The target is a transcriptional regulator.

Target sequence: MQYSHSDAELIKQPIGYWSWAAYKAVVTRTRTALAGIGTTQPQWWVLAQVARAESAKTREEVSRLLRNYLDTGPEAMEAEIDATITQGWITKDAEGRLGLTPEGRAFYDKAAALQDELWAERHAGISDEEYLTTLKVLQRFIHNTGGRAWHH

Starting binder sequence: SSNYFDEEALRGKSFDEMVEIQIKWAEELIEKLEKKLKEAKEAGDKRKEYQAQFALKEAQRDLVFLKMWLEEYRNR

The two are predicted to dock like this:
Amino acid sequence: MQYSHSDAELIKQPIGYWSWAAYKAVVTRTRTALAGIGTTQPQWWVLAQVARAESAKTREEVSRLLRNYLDTGPEAMEAEIDATITQGWITKDAEGRLGLTPEGRAFYDKAAALQDELWAERHAGISDEEYLTTLKVLQRFIHNTGGRAWHH
Amino acid sequence: SSNYFDEEALRGKSFDEMVEIQIKWAEELIEKLEKKLKEAKEAGDKRKEYQAQFALKEAQRDLVFLKMWLEEYRNR
Repeated sequence: MQYSHSDAELIKQPIGYWSWAAYKAVVTRTRTALAGIGTTQPQWWVLAQVARAESAKTREEVSRLLRNYLDTGPEAMEAEIDATITQGWITKDAEGRLGLTPEGRAFYDKAAALQDELWAERHAGISDEEYLTTLKVLQRFIHNTGGRAWHH
Repeated sequence: SSNYFDEEALRGKSFDEMVEIQIKWAEELIEKLEKKLKEAKEAGDKRKEYQAQFALKEAQRDLVFLKMWLEEYRNR
């Protein structure tokens, strides 16, 4: 791997830029990959909420949870849930609870496998020690600037 | 999109030159998305309208961040 600048130049560059750049590169890659199999990131999160639930959630519960994770308005979130139903991946029972169809389970498994591949791709050439150190350094920056990312 | 990190276009650029190029790419994307949003509204296509609105807000936020980090770097 060849870096963008020398060590002498890199040490002077702002952490905020490189944090944004890393976030942007990962999110862009993930969204493009999901689009390549016919879904979107919000639809993936809907499928994951339904697939991973210990007990079935209502549409309202799923919508409420996802509004907090995704920077989308309520109307856009409802449209994404509708799309998963229209695709035949998710059904609603008589009590309003969401579940995966057999087709939805198969698609969820495919999308989950894609997510595992993307994880492996972005970790290529990065040891667990390097990754752990990077995350801890980021948390120290958050702490030093008054953030409370994990102690709420 | 991946335009912000096109390695061939950014090769050999200083940090501030790199960020100036990324700012230009963000501005071009914003113009394209504004056109797409206008077209979606005129067609009454709510799905395309929401998609364009989301992408536009994201590109505008990217532009703000790029300008902010450029200014921070130049003022050190």

All structures and outcomes here are computed predictions, and none has been tested in the laboratory.

What does Q22M+E58F do to the starting binder? Its Q22, in the first helix, hydrogen-bonds to target Y17, and its E58, in the second, forms a salt bridge with target R31. Predicted binding is much weaker, so the starting design remains the incumbent. The variant has no reliable pose. Both swaps replace a polar partner with a hydrophobic side chain, which may explain the loss, but their effects cannot be separated.

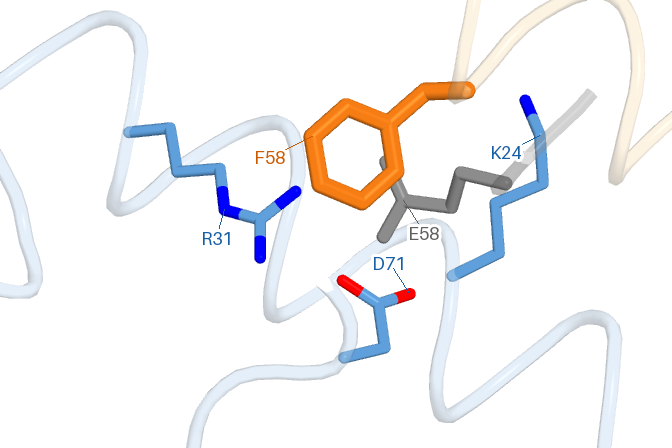
E58F near target K24, R31 and D71, with the old side chain in gray, the new one in orange and target residues in blue. Only one of the repeated predictions is pictured each time, with dashes for its possible hydrogen bonds; some don't hold up in repeat predictions, and the text doesn't count them.

How does R76K fare at the binder's C-terminus, where the arginine lies against target K12 and hydrogen-bonds to its backbone? Computed binding is essentially unchanged, and the incumbent stays. The lysine makes no lasting contact, which suggests that this terminal hydrogen bond contributes little.

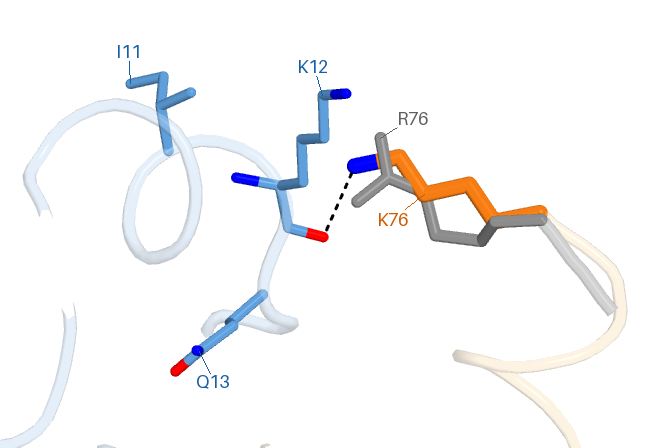
R76K with target I11, K12 and Q13.

What follows from Y50E+F65Y, both in the binder's second helix? Y50 rests on target E75 and hydrogen-bonds to it, while F65 only grazes target W20. Predicted binding is weaker, and the pair is dropped. The variant's placement is uncertain. A glutamate facing E75 could be repelled by the like charge, although the added hydroxyl at binder position 65 may also matter.

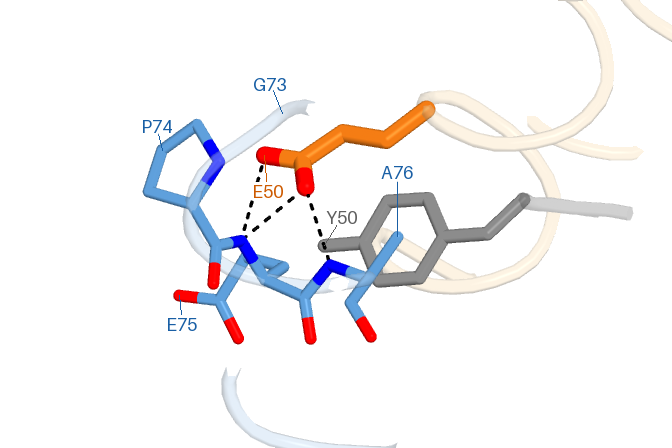
Y50E with target G73, P74, E75 and A76.

How does the binder respond to Y4F+W69F? Y4, in its N-terminal loop, lies on target W20 and K24, and W69, in its second helix, covers target G16 and Y17. Computed binding goes up, making this variant the incumbent. F4 keeps the K24 contact, F69 reaches W20 as well as G16 and Y17, and binder Y73 gains a contact with target P14. Plain phenyl rings may fit this largely nonpolar surface more comfortably, though neither swap is tested alone.

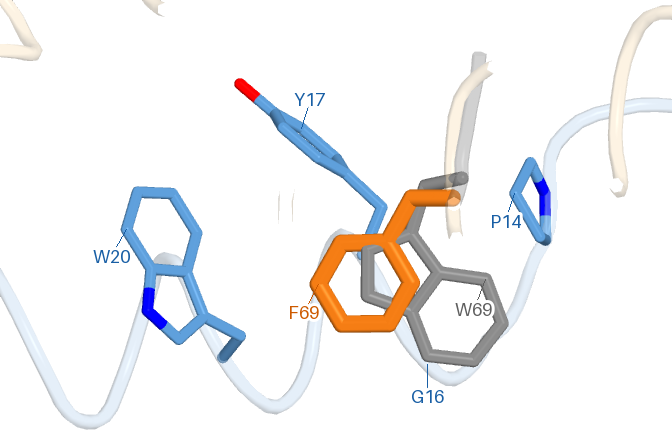
W69F with target P14, G16, Y17 and W20.

What is the effect of Y50T+D62G in the second helix? Binder Y50 now touches target E75 and A79. Binder D62 sits against target W20 and K24, hydrogen-bonding to the first and forming a salt bridge with the second. Predicted binding is far weaker, and the incumbent holds. No dependable pose emerges. Glycine cannot supply the aspartate's polar bonds and tends to loosen a helix, while threonine lacks the tyrosine's reach, so either could be responsible.

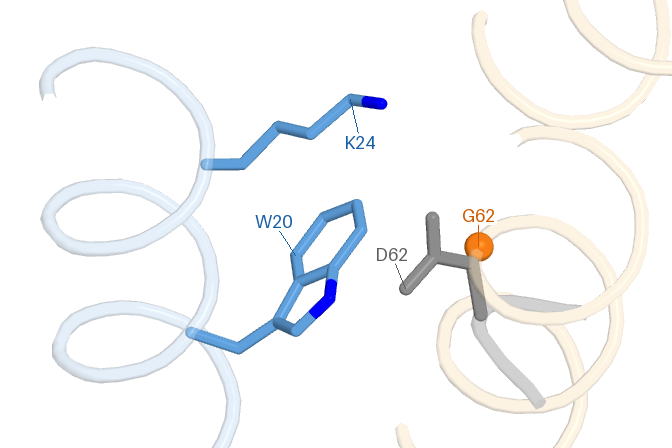
D62G with target W20 and K24.

What happens with R47Y, where the arginine in the binder's second helix only brushes target Q43, A79 and A83? Predicted binding is stronger, and the swap is carried forward. Y47 hydrogen-bonds to target Q43 and E80 and lies against A79 and E80, while binder K57 gains a hydrogen bond to the backbone of target D71. Tyrosine probably suits this mixed patch because its ring covers nonpolar surface and its hydroxyl can pair with polar neighbors.

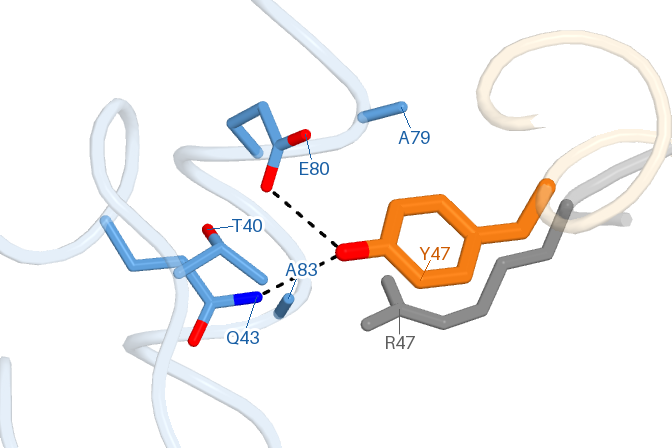
R47Y with target T40, Q43, A79, E80 and A83.

Where does F54E leave the design, given that this second-helix phenylalanine currently leans on target R31? Computed binding holds about level, and the swap is not kept. E54 finds no stable partner. Binder E58 gains a salt bridge with target K24, while the K57 hydrogen bond and R61 salt bridge to target D71 disappear. These changes may offset one another, or the ring may simply add little.

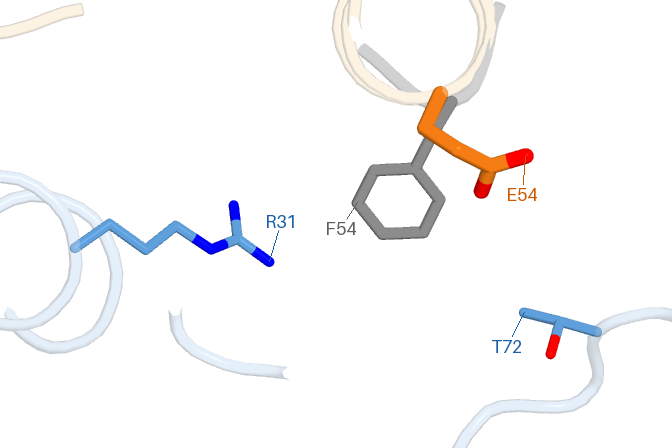
F54E with target R31 and T72.

What comes of R61A, at a second-helix arginine that forms a salt bridge with target D71? Predicted binding hardly moves, so the incumbent stays. The alanine makes no steady contact, binder K57 loses its hydrogen bond to the D71 backbone, and binder F65 comes away from target W20. The bridge appears dispensable, perhaps because water competes well for charges at this site.

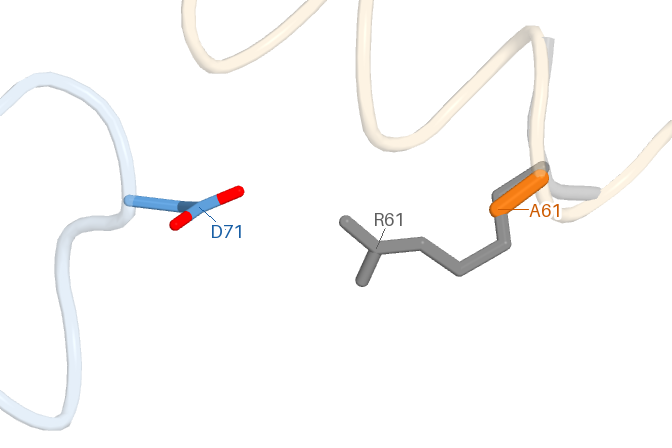
R61A with target D71.

How does E58A+F65W compare with the incumbent? In the second helix, E58 pairs with target R31 and F65 rests on target W20. Computed binding goes down sharply, and both swaps are discarded. A58 loses the salt bridge, W65 still touches W20, and binder K57 loses its hydrogen bond to target D71. Both variants that remove E58 fare badly, hinting that its charge matters, but the bulkier tryptophan could also be at fault.

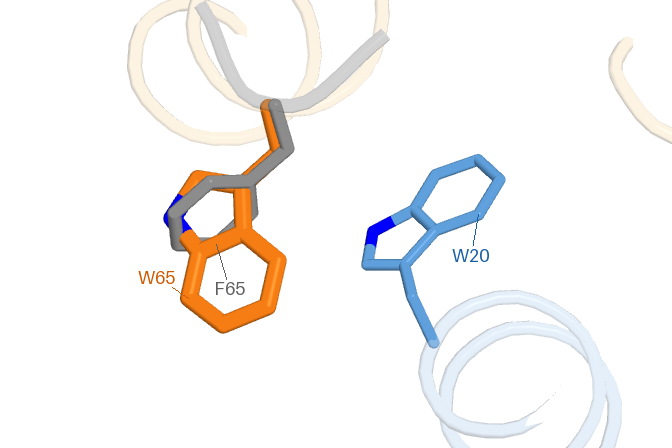
F65W with target W20.

What does Y47N+Y50V do to two neighboring tyrosines on the binder's second helix? Y47 hydrogen-bonds to target Q43 and E80 and covers A79, while Y50 now lies on A76 and also hydrogen-bonds to E80. Predicted binding is much weaker, leaving the incumbent in place. N47 makes no lasting contact, V50 touches A76 and A79 without any hydrogen bond, and the bond from binder K57 to target D71 is lost. The shorter side chains probably cannot both cover this patch and reach its polar groups.

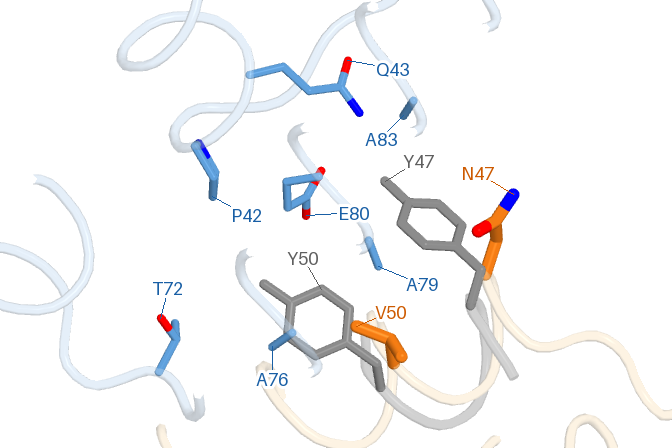
Y47N+Y50V with target P42, Q43, T72, A76, A79, E80 and A83.

What is the result of S14R, in the loop before the binder's first helix, where the serine just skims target H5? Computed binding stays much the same, and the serine is retained. The arginine also only skims H5, so its extra length and charge seem to find little use at this edge.

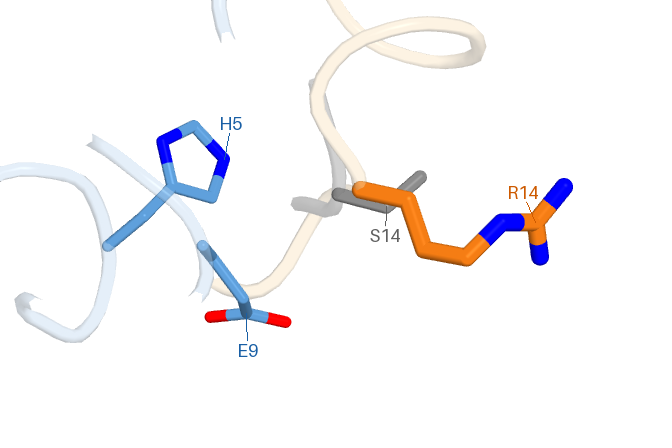
S14R with target H5 and E9.

How does Y47R+F54Y turn out? Binder Y47 engages target Q43, A79 and E80, and binder F54, further along the same helix, touches target R31. Computed binding goes down steeply, and the variant is set aside. R47 merely brushes A79 and A83, while Y54 lies on target T72. Undoing the earlier R47Y gain likely accounts for part of the drop, though the new hydroxyl at binder position 54 may add to it.

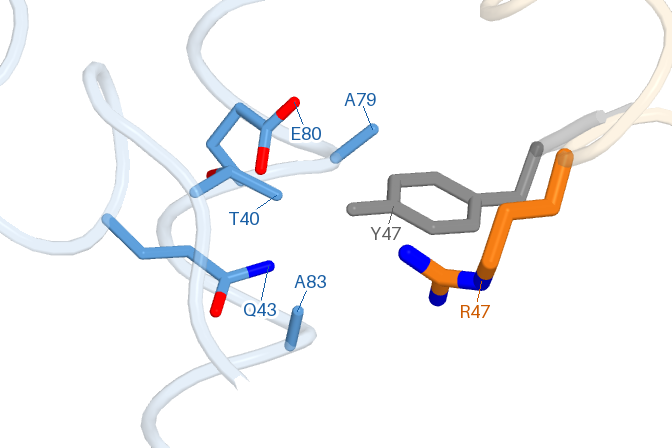
Y47R with target T40, Q43, A79, E80 and A83.

What about S14H+R76Q, at two binder loop positions? S14 grazes target H5, and R76 by now only grazes target K12. Predicted binding is weaker, so neither swap is adopted. H14 lightly touches target H5 and E9, and Q76 lightly touches K12. Such faint contacts do not explain the decline.

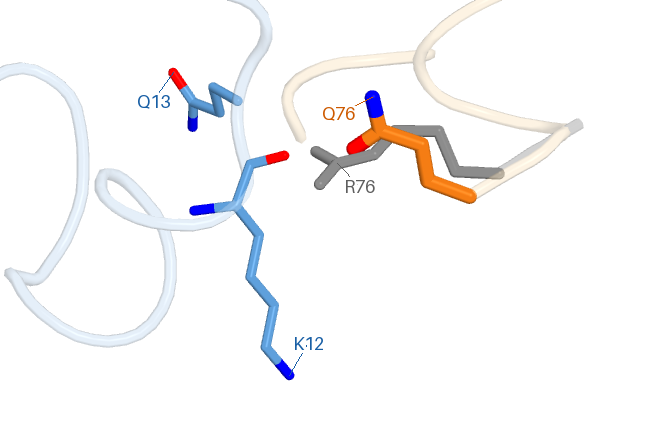
R76Q with target K12 and Q13.

How does the design take F15W+R61Q? F15, at the start of the binder's first helix, nestles against target Q13, P14 and Y17 and hydrogen-bonds through its backbone to H5. Binder R61 bridges to target D71. Computed binding goes down, and the incumbent stands. W15 keeps the old contacts and also rests on H5, but Q61 has no stable partner, binder M18 leaves H5, and binder Y73 leaves Q13. Since R61A is tolerated, the larger ring may be displacing its neighbors, although F15W is not tested alone.

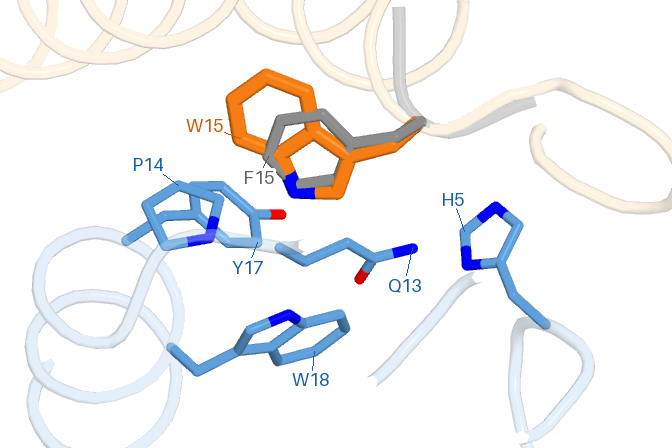
F15W with target H5, Q13, P14, Y17 and W18.

What results from K57M+L66F in the second helix? Binder K57 meets target D71 through a salt bridge and a hydrogen bond to its backbone, and binder L66 sits against target Y17 and W20. Predicted binding is far weaker, and the pair is rejected. M57 loses hold of D71. F66 keeps both aromatic partners, but binder F5 comes off W20, Q22 no longer lies against Y17, and D62 loses its hydrogen bond to W20. That pattern suggests crowding by the new ring, though the lost lysine charge may contribute.

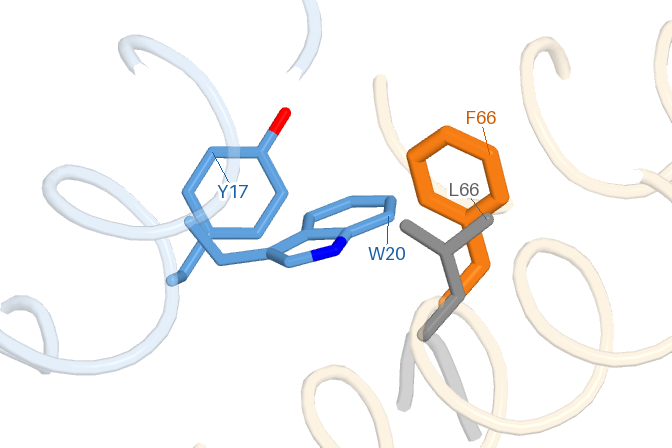
L66F with target Y17 and W20.

What does L63A+F65L bring? Both sit in the binder's second helix, where L63 has no regular target contact and F65 rests on target W20. Computed binding goes up, and this variant becomes the incumbent. A63 still makes no steady contact, L65 only grazes W20, and binder K57 loses its hydrogen bond to target D71. The contacts do not account for the gain. Smaller side chains might let the helix settle better, but neither swap can be credited alone.

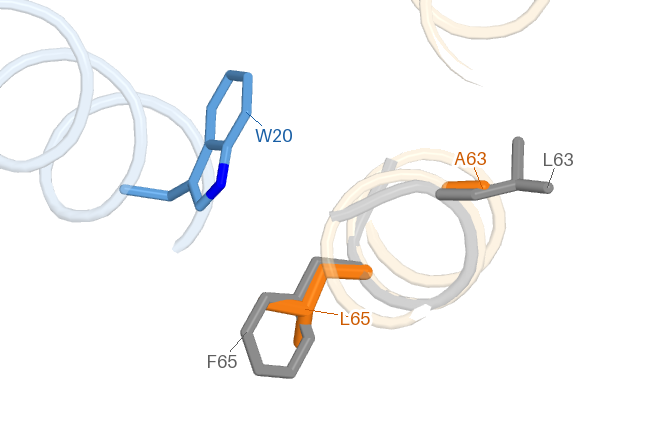
L63A+F65L with target W20.

How does D16E+K24E play out in the binder's first helix, where neither residue has a steady target contact? Predicted binding is about the same, and the incumbent is unchanged. Neither glutamate engages the target, so even the charge reversal at binder position 24 seems to be tolerated.

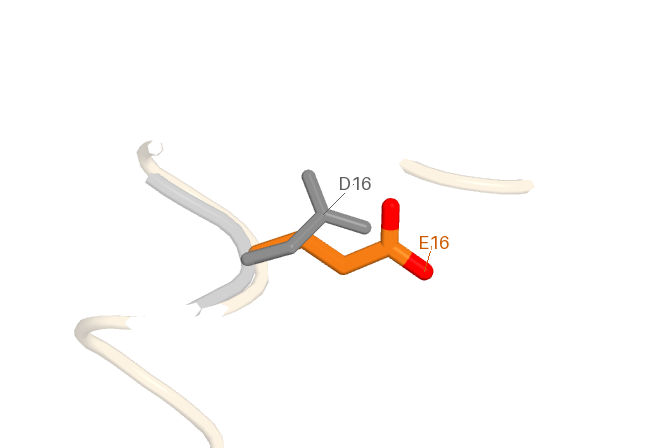
D16E, with no target residue close enough to be drawn.

What does R11K do in the binder's N-terminal loop, where the arginine makes no lasting contact with the target? Computed binding shows no real change, and the swap is not kept. The lysine likewise has no partner, although binder K57 now rests against target D71. Exchanging one positive side chain for another away from the interface would be expected to matter little.

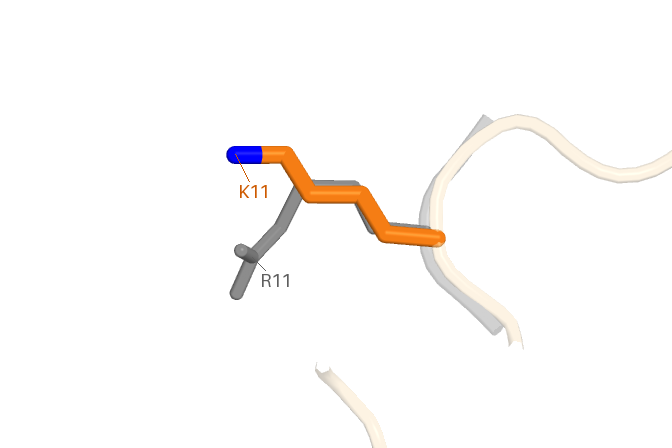
R11K, with no target residue near enough to be shown.

The best design overall carries Y4F+R47Y+L63A+F65L+W69F. Its predicted binding is much stronger than that of the starting binder, and its interface is modelled with confidence.

Final binder sequence: SSNFFDEEALRGKSFDEMVEIQIKWAEELIEKLEKKLKEAKEAGDKYKEYQAQFALKEAQRDAVLLKMFLEEYRNR

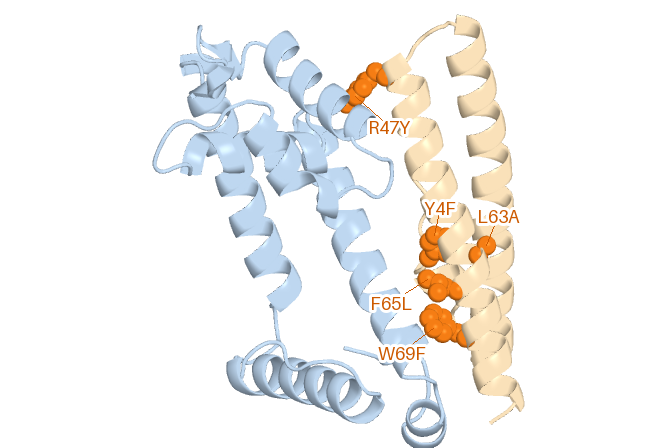
The whole final complex, with the target in pale blue, the binder in pale orange and the side chains that differ from the start as orange spheres.

The predictions favor a close-fitting hydrophobic face over the target's surface from P14 to A25, centered on Y17 and W20. The binder supplies it with phenylalanines at 4, 5, 15 and 69, along with M18, V19 and L66. Polar partners accompany this face: binder Q22 for target Y17, D62 for W20 and K24, and E58 for R31. These look worth preserving, although each is replaced only alongside another swap. At the target patch formed by Q43, A76, A79 and E80, the predictions favor tyrosines at binder positions 47 and 50, combining a ring with a hydrogen-bonding tip, and the evidence is clearest for 47.

The paired swaps caution against larger rings at binder positions 15, 65 and 66, and against short side chains at 47 and 50, while smaller residues at 63 and 65 are favored together. Binder positions 11, 16, 24 and 61 tolerate the swaps tried, and 14, 54 and 76 tolerate some but also appear in pairs with weaker predicted binding. Overall, the predictions favor a snug fit around target Y17 and W20 over added bulk.